Designing a minibinder for Dendrolimus chemosensory protein 16

Target, chemosensory protein 16: MKFVVVMVVIAVAAARPGNPYEKFDSLDVDEVISNSKLTTALLNCMVGEGKCTPEGTDLKNLAPGAVQNKCADCTPEQKTKAAKFMRAARKDYTELFNKIVKIHDPNNEHTAELEEFLSQN

Starting binder, 92 residues: SEERRREAFEIMNEMLDRAEDGDDDDFAYLLFSYLIHVKGYGLPEEARREINERIVASARRTGNAEELLDLVREGPVDDELLRLAEEAVAAQ

A model of the two together, with the target as the first chain:
Amino acid sequence: MKFVVVMVVIAVAAARPGNPYEKFDSLDVDEVISNSKLTTALLNCMVGEGKCTPEGTDLKNLAPGAVQNKCADCTPEQKTKAAKFMRAARKDYTELFNKIVKIHDPNNEHTAELEEFLSQN
Amino acid sequence: SEERRREAFEIMNEMLDRAEDGDDDDFAYLLFSYLIHVKGYGLPEEARREINERIVASARRTGNAEELLDLVREGPVDDELLRLAEEAVAAQ
């Protein structure tokens, strides 16, 4: 009984068509992270130290939720893609990744949420 | 969807229009948009070819054909765009 109730509540809350991040639904994240020049340019956009295209600005706007609240406004597919990108950034571009986290969590209040987001997606 | 493909094509052309005006010669940013709008939405062959040719023409005009080739060679992007970039470098 309890497991059935939990599953129903989760399913009702999951549908969010037309969110501002849906343009990334078609993106193959592996194509991005395999290209170091592209990844560096996007991370520089996100820290405010580089130029942003409209798509880069949308990626930048995703960062607060991904750092603070496990991307609450994201679909499951978007969470998977964001976490995959962020894990690669943390691994291979650690300094830039840490700057992004510091911008959106300057008081380290969301460290557990971030670790959960990256490990669970 | 057909609406998103039409929008994606328009977005790519607007970016290339700005590049032709000398506003942006950094192809890394253009490639991110390309992966979303051209490759991700699966633009039809004619639209994709037009965008590819415009990208390469911009790189040739700005003296950036080697930069474009280095960028598209580094990861899986589009076989036609890679070939066009190779041709542009060879023609220098």

The site is mostly helical. Target F24, L27, V32, L38, L42 and L59 form a hydrophobic patch, flanked by acidic E22, E31 and E55, basic K37 and K51, and polar N35 and S36. The binder meets it mainly through helix 2, with helices 1 and 4 alongside.

All structures and binding outcomes here are computer predictions, not measurements. Substitutions are always in the binder, and each mutant is compared with the baseline, the best design so far.

1. F32S/E67Y/E74Y. Binder F32 lies against the hydrophobic patch, E67 has no lasting partner, and E74 hydrogen-bonds to target S36. The prediction flags a possible large affinity loss, and the baseline stays. The mutant cannot be placed reliably. Replacing a large nonpolar ring with serine is a plausible cause, though the other substitutions may contribute.

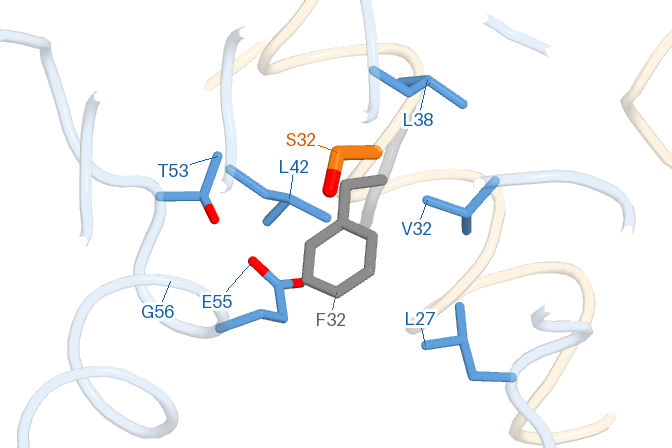
F32S near target L27, V32, L38 and L42, with the old side chain gray, the new one orange and target residues blue. Throughout, dashed lines are the polar contacts of just the one model drawn; the text follows the consensus of the predictions, so the two can differ.

2. F32R. This changes only the ring that touches target F24, L27, V32, L38 and L42. After F32R, predicted affinity is far lower, so it is dropped. No dependable binding geometry emerges, probably because burying a charge among nonpolar side chains is costly.

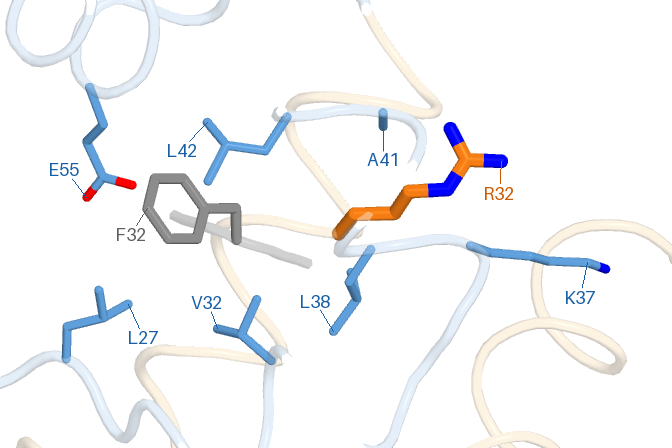
F32R near target V32, L38, L42 and E55.

3. Y29W/F32M/P76R. Binder Y29 touches target A41, K51 and T53, F32 covers the patch, and loop residue P76 grazes target E31 and S34. Calculations indicate a neutral effect on complex formation, and the baseline stands. M32 keeps only target V32 and L38, while W29 extends to target L42, C45 and G56. Methionine preserves the nonpolar character, and tryptophan may compensate for its smaller footprint.

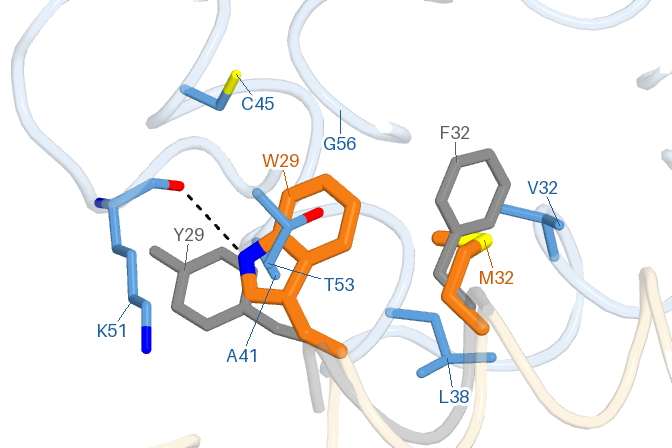
Y29W/F32M near target V32, L38, A41, C45 and T53.

4. H37D/K39H/P76Y. Binder H37 hydrogen-bonds to target E55, K39 forms a salt bridge with target E31, and P76 is peripheral. The predicted effect is strongly unfavorable, and nothing is kept. The complex is too uncertain to read. Putting an acid beside target E55 and removing the charge that pairs with target E31 could both hurt.

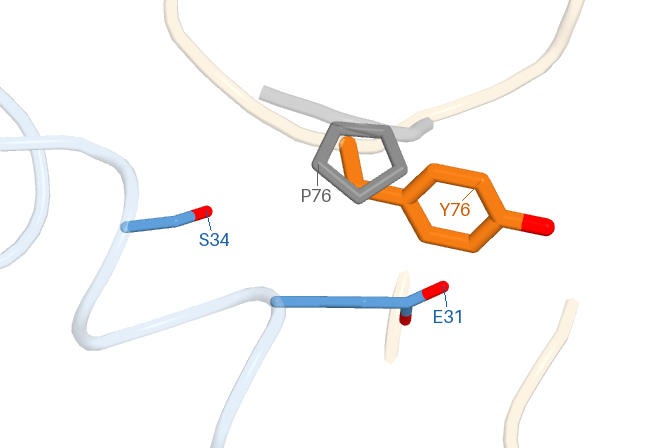
P76Y near target E31 and S34, overlaid on the baseline's pose.

5. R4H/S33R/E74S. Binder R4 pairs with target E22, S33 hydrogen-bonds to target E55, and E74 to target S36. The mutant shows essentially unchanged predicted binding and is not adopted. H4 and S74 give up those bonds, while R33 gains a salt bridge with target E55. Either gains and losses cancel, or these contacts matter little.

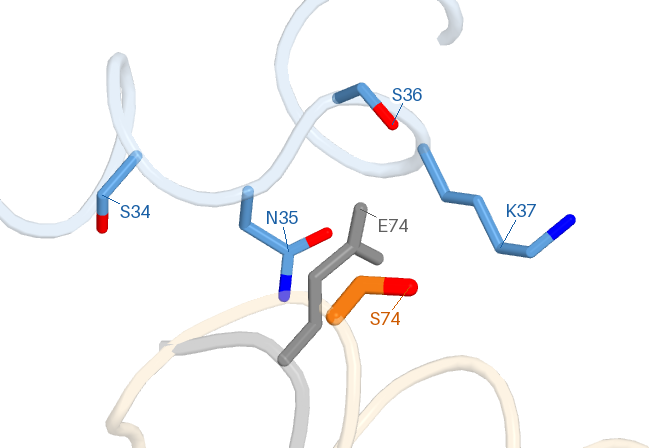
E74S near target S34, N35, S36 and K37.

6. I36V/E67M/G75T. Binder I36 rests against target F24, L27 and E55, E67 is unengaged, and G75 skims target S34 and N35. This is likely a setback for predicted binding, so the baseline holds. T75 adds hydrogen bonds to target E31 and N35, but the shorter V36 trades target L27 for K23. Poorer hydrophobic packing may outweigh the new bonds.

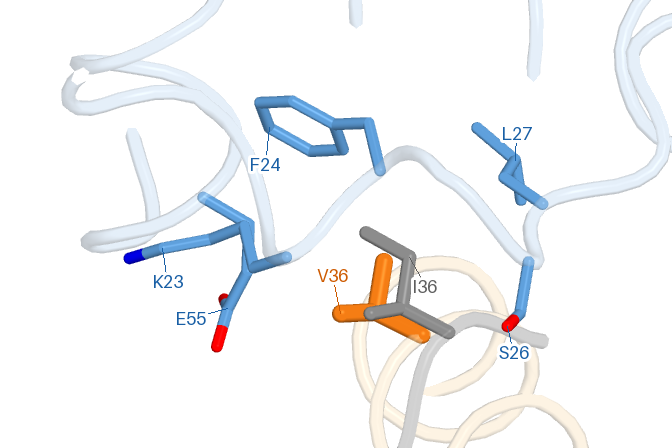
I36V near target K23, F24, L27 and E55.

7. R4K/F32Y/K39D. Binder R4 and K39 pair with target E22 and E31 respectively, and F32 occupies the patch. The prediction warns of a steep affinity loss, and the mutant is discarded. Its position on the target is unresolved. Tyrosine would bring a hydroxyl into nonpolar surroundings, and D39 would face a like charge; either could be responsible.

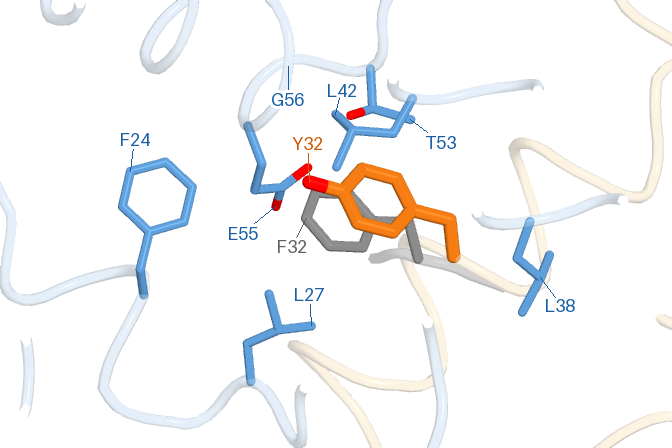
F32Y near target F24, L27, L38 and L42.

8. L35D. Binder L35, on helix 2, leans against target E31. After L35D, computed affinity is much lower, and leucine stays. No trustworthy complex forms in the model. Aspartate probably repels target E31 and also strips nonpolar surface from the edge of the patch.

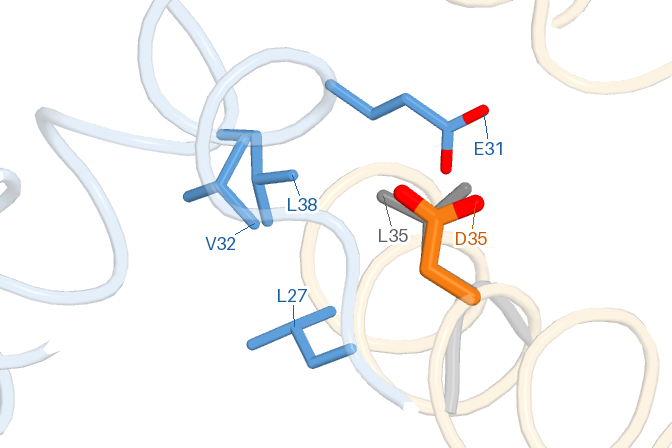
L35D near target L27, E31, V32 and L38, overlaid on the baseline's pose.

9. M15R. Binder M15, on helix 1, touches target T53. Calculations indicate that M15R favors complex formation, and it becomes the baseline. R15 lies against target P54 and forms a salt bridge with target E55, although binder D24 loses its bridge to target K51. The long, positive side chain appears well suited to reaching this acid.

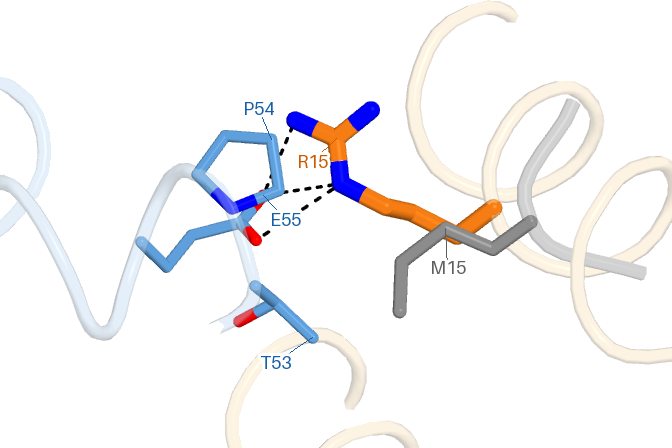
M15R near target T53, P54 and E55.

10. L71M. Binder L71, on helix 4, hydrogen-bonds through its backbone to target N35. No appreciable effect on binding is predicted, so L71 remains. M71 keeps the bond and adds contact with target K37. Tolerance makes sense, since a backbone bond needs no particular side chain.

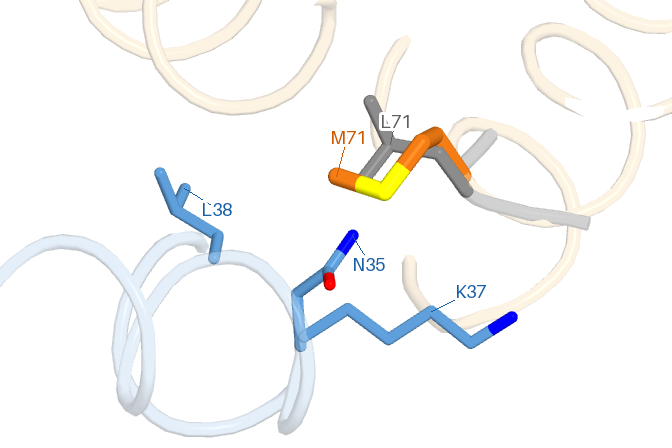
L71M near target N35, K37 and L38.

11. Y29N/H37Y/E74D. Binder Y29 touches target A41, K51 and T53, H37 bonds to target E55, and E74 to target S36. The mutant shows improved predicted binding, and all three substitutions carry forward. Y37 keeps the bond to target E55 and also rests against it, D74 adds bonds to the backbone of target S36 and K37, and N29 retains only target T53. A closer fit at 37 or 74 may help, but neither is isolated here.

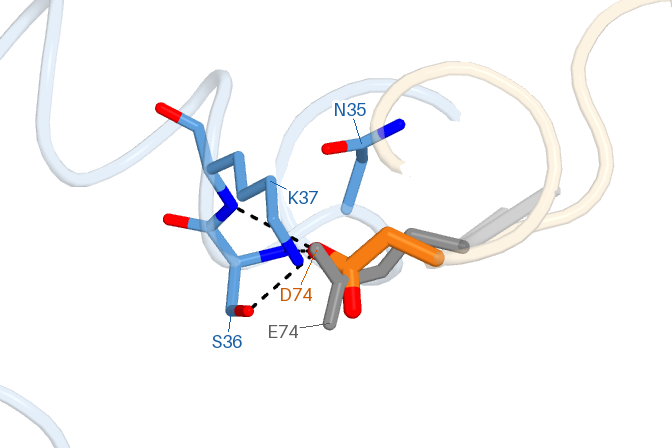
E74D near target N35, S36 and K37.

12. D74E. This reverts binder D74, which hydrogen-bonds to target S36 and K37. It is likely a wash for predicted binding, and D74 stays. E74 still bonds to target S36 but loses the backbone bonds. The previous gain therefore probably comes from position 29, position 37 or both.

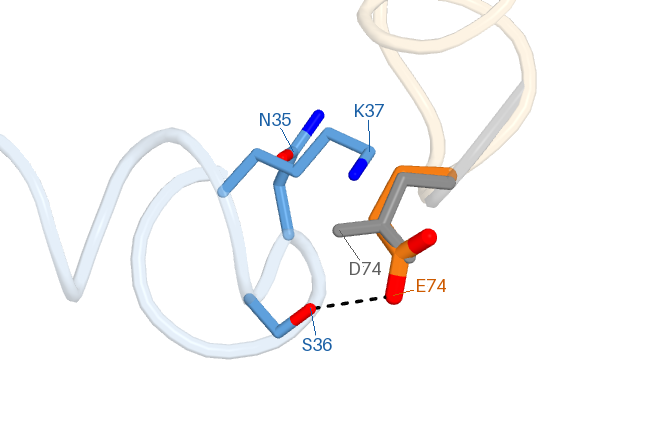
D74E near target N35, S36 and K37.

13. R15Y/A28F/Y37E. Binder R15 and Y37 both engage target E55, while A28 just reaches target K37, L38 and A41. The prediction flags a major affinity loss, and the baseline is retained. Y15 offers target E55 a hydrogen bond in place of a salt bridge, and E37 puts a like charge beside it. Worse electrostatics is a reasonable explanation, though the bulk of F28 against target K37 and A41 may also count.

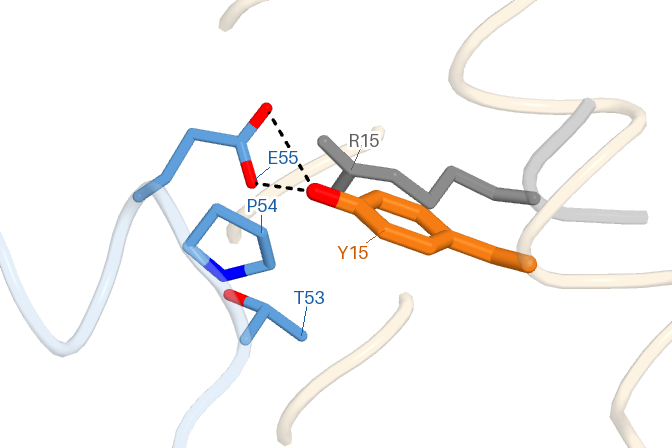
R15Y near target T53, P54 and E55.

14. D24N/N29Y/L71F. Binder D24 grazes target K51, N29 touches target T53, and L71 meets target N35 and K37. Afterward, predicted affinity is about the same, and the baseline continues. Each new residue keeps its predecessor's partners. Restoring Y29 at no evident cost points, tentatively, to Y37 as the useful part of mutant 11.

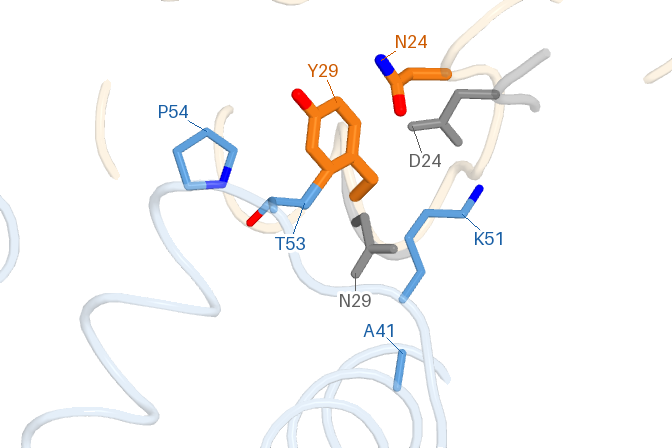
D24N/N29Y near target A41, K51, T53 and P54.

15. E14R/L71I/D74A. Binder E14 has no stable partner, L71 meets target N35 and K37, and D74 bonds to target S36 and K37. Calculations indicate that this set favors complex formation, making it the new baseline. I71 gains target L38, A74 simply touches target K37, and R14 remains unengaged. Binder F32 now reaches target V32 and L59 while losing L38. Adjusted packing or a less negative binder may help, but no single substitution earns the credit.

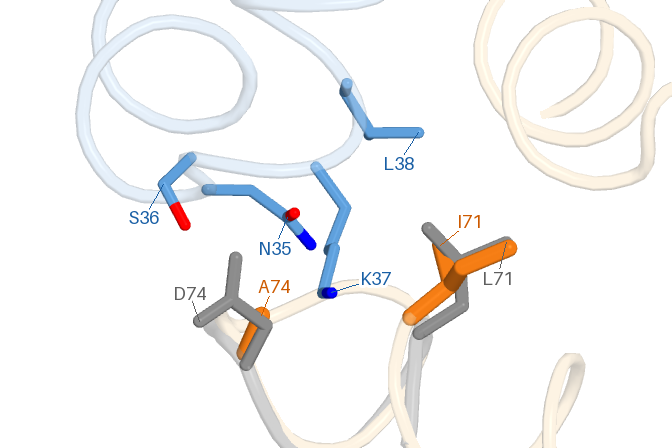
L71I/D74A near target N35, S36, K37 and L38.

16. L31F. Binder L31, on helix 2, makes only glancing contact with target L38. The predicted effect is unfavorable, so L31 is kept. F31 itself hardly engages, but binder L35 loses target V32 and L38, and binder F32 exchanges target L59 for L27 and L38. The larger ring seems to disturb its neighbors' fit.

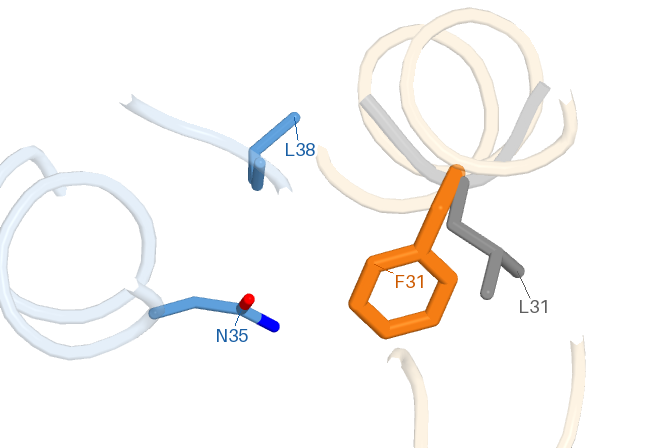
L31F near target N35 and L38.

17. D24E/I36M/L68F. Binder D24 now has a salt bridge and a backbone hydrogen bond with target K51, I36 touches target K23, F24, L27 and E55, and L68 makes no regular contact. The mutant shows reduced predicted binding and is set aside. E24 loses both bonds, M36 loses target K23, and binder S33 releases target E55. These losses could add up, but their shares cannot be separated.

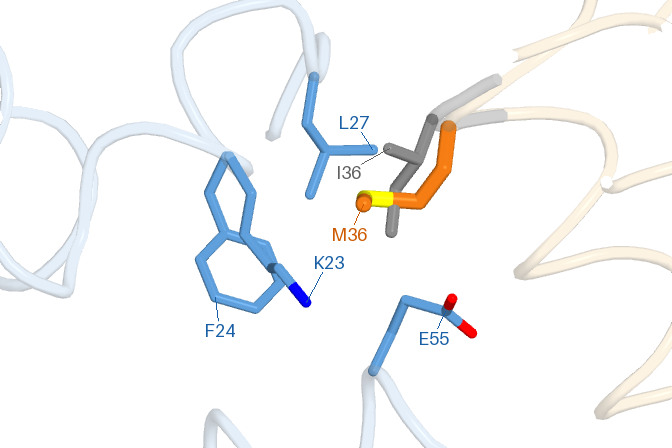
I36M near target K23, F24, L27 and E55.

The best design overall is mutant 15, which differs from the start by E14R/M15R/Y29N/H37Y/L71I/E74A. It has a confidently modelled interface and is predicted to bind far better than the starting binder.

Final binder: SEERRREAFEIMNRRLDRAEDGDDDDFANLLFSYLIYVKGYGLPEEARREINERIVASARRTGNAEELLDIVRAGPVDDELLRLAEEAVAAQ

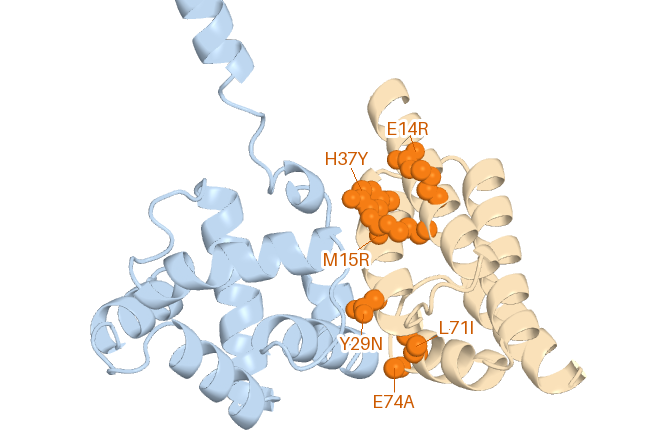
The whole final complex, with the target pale blue, the binder pale orange and side chains that differ from the start as orange spheres.

The predictions favor a nonpolar center on helix 2, with binder F32, L35 and I36 covering the target's hydrophobic patch. Position 32 suits phenylalanine and tolerates methionine, at least alongside W29. Every mutant with serine, arginine or tyrosine there fares much worse, though only arginine is tested alone. Both mutants that replace I36 also decline, each with other substitutions present.

Around this center, the predictions favor positive charges and hydrogen-bond donors facing the target's acids: binder R15, S33 and Y37 at target E55, and binder K39 at target E31. M15R is the only gain traced to a single substitution. Binder R4 and D24 pair with target E22 and K51 but appear less critical. Positions 29, 71 and 74 accept several side chains, with 71 staying hydrophobic in every mutant and 74 needing no hydrogen bonds.

The predictions argue against charged or polar groups at binder position 32, an acid at 35 and extra bulk at 31. On less direct evidence, they also discourage acids at 37 and 39, where the target is already negative.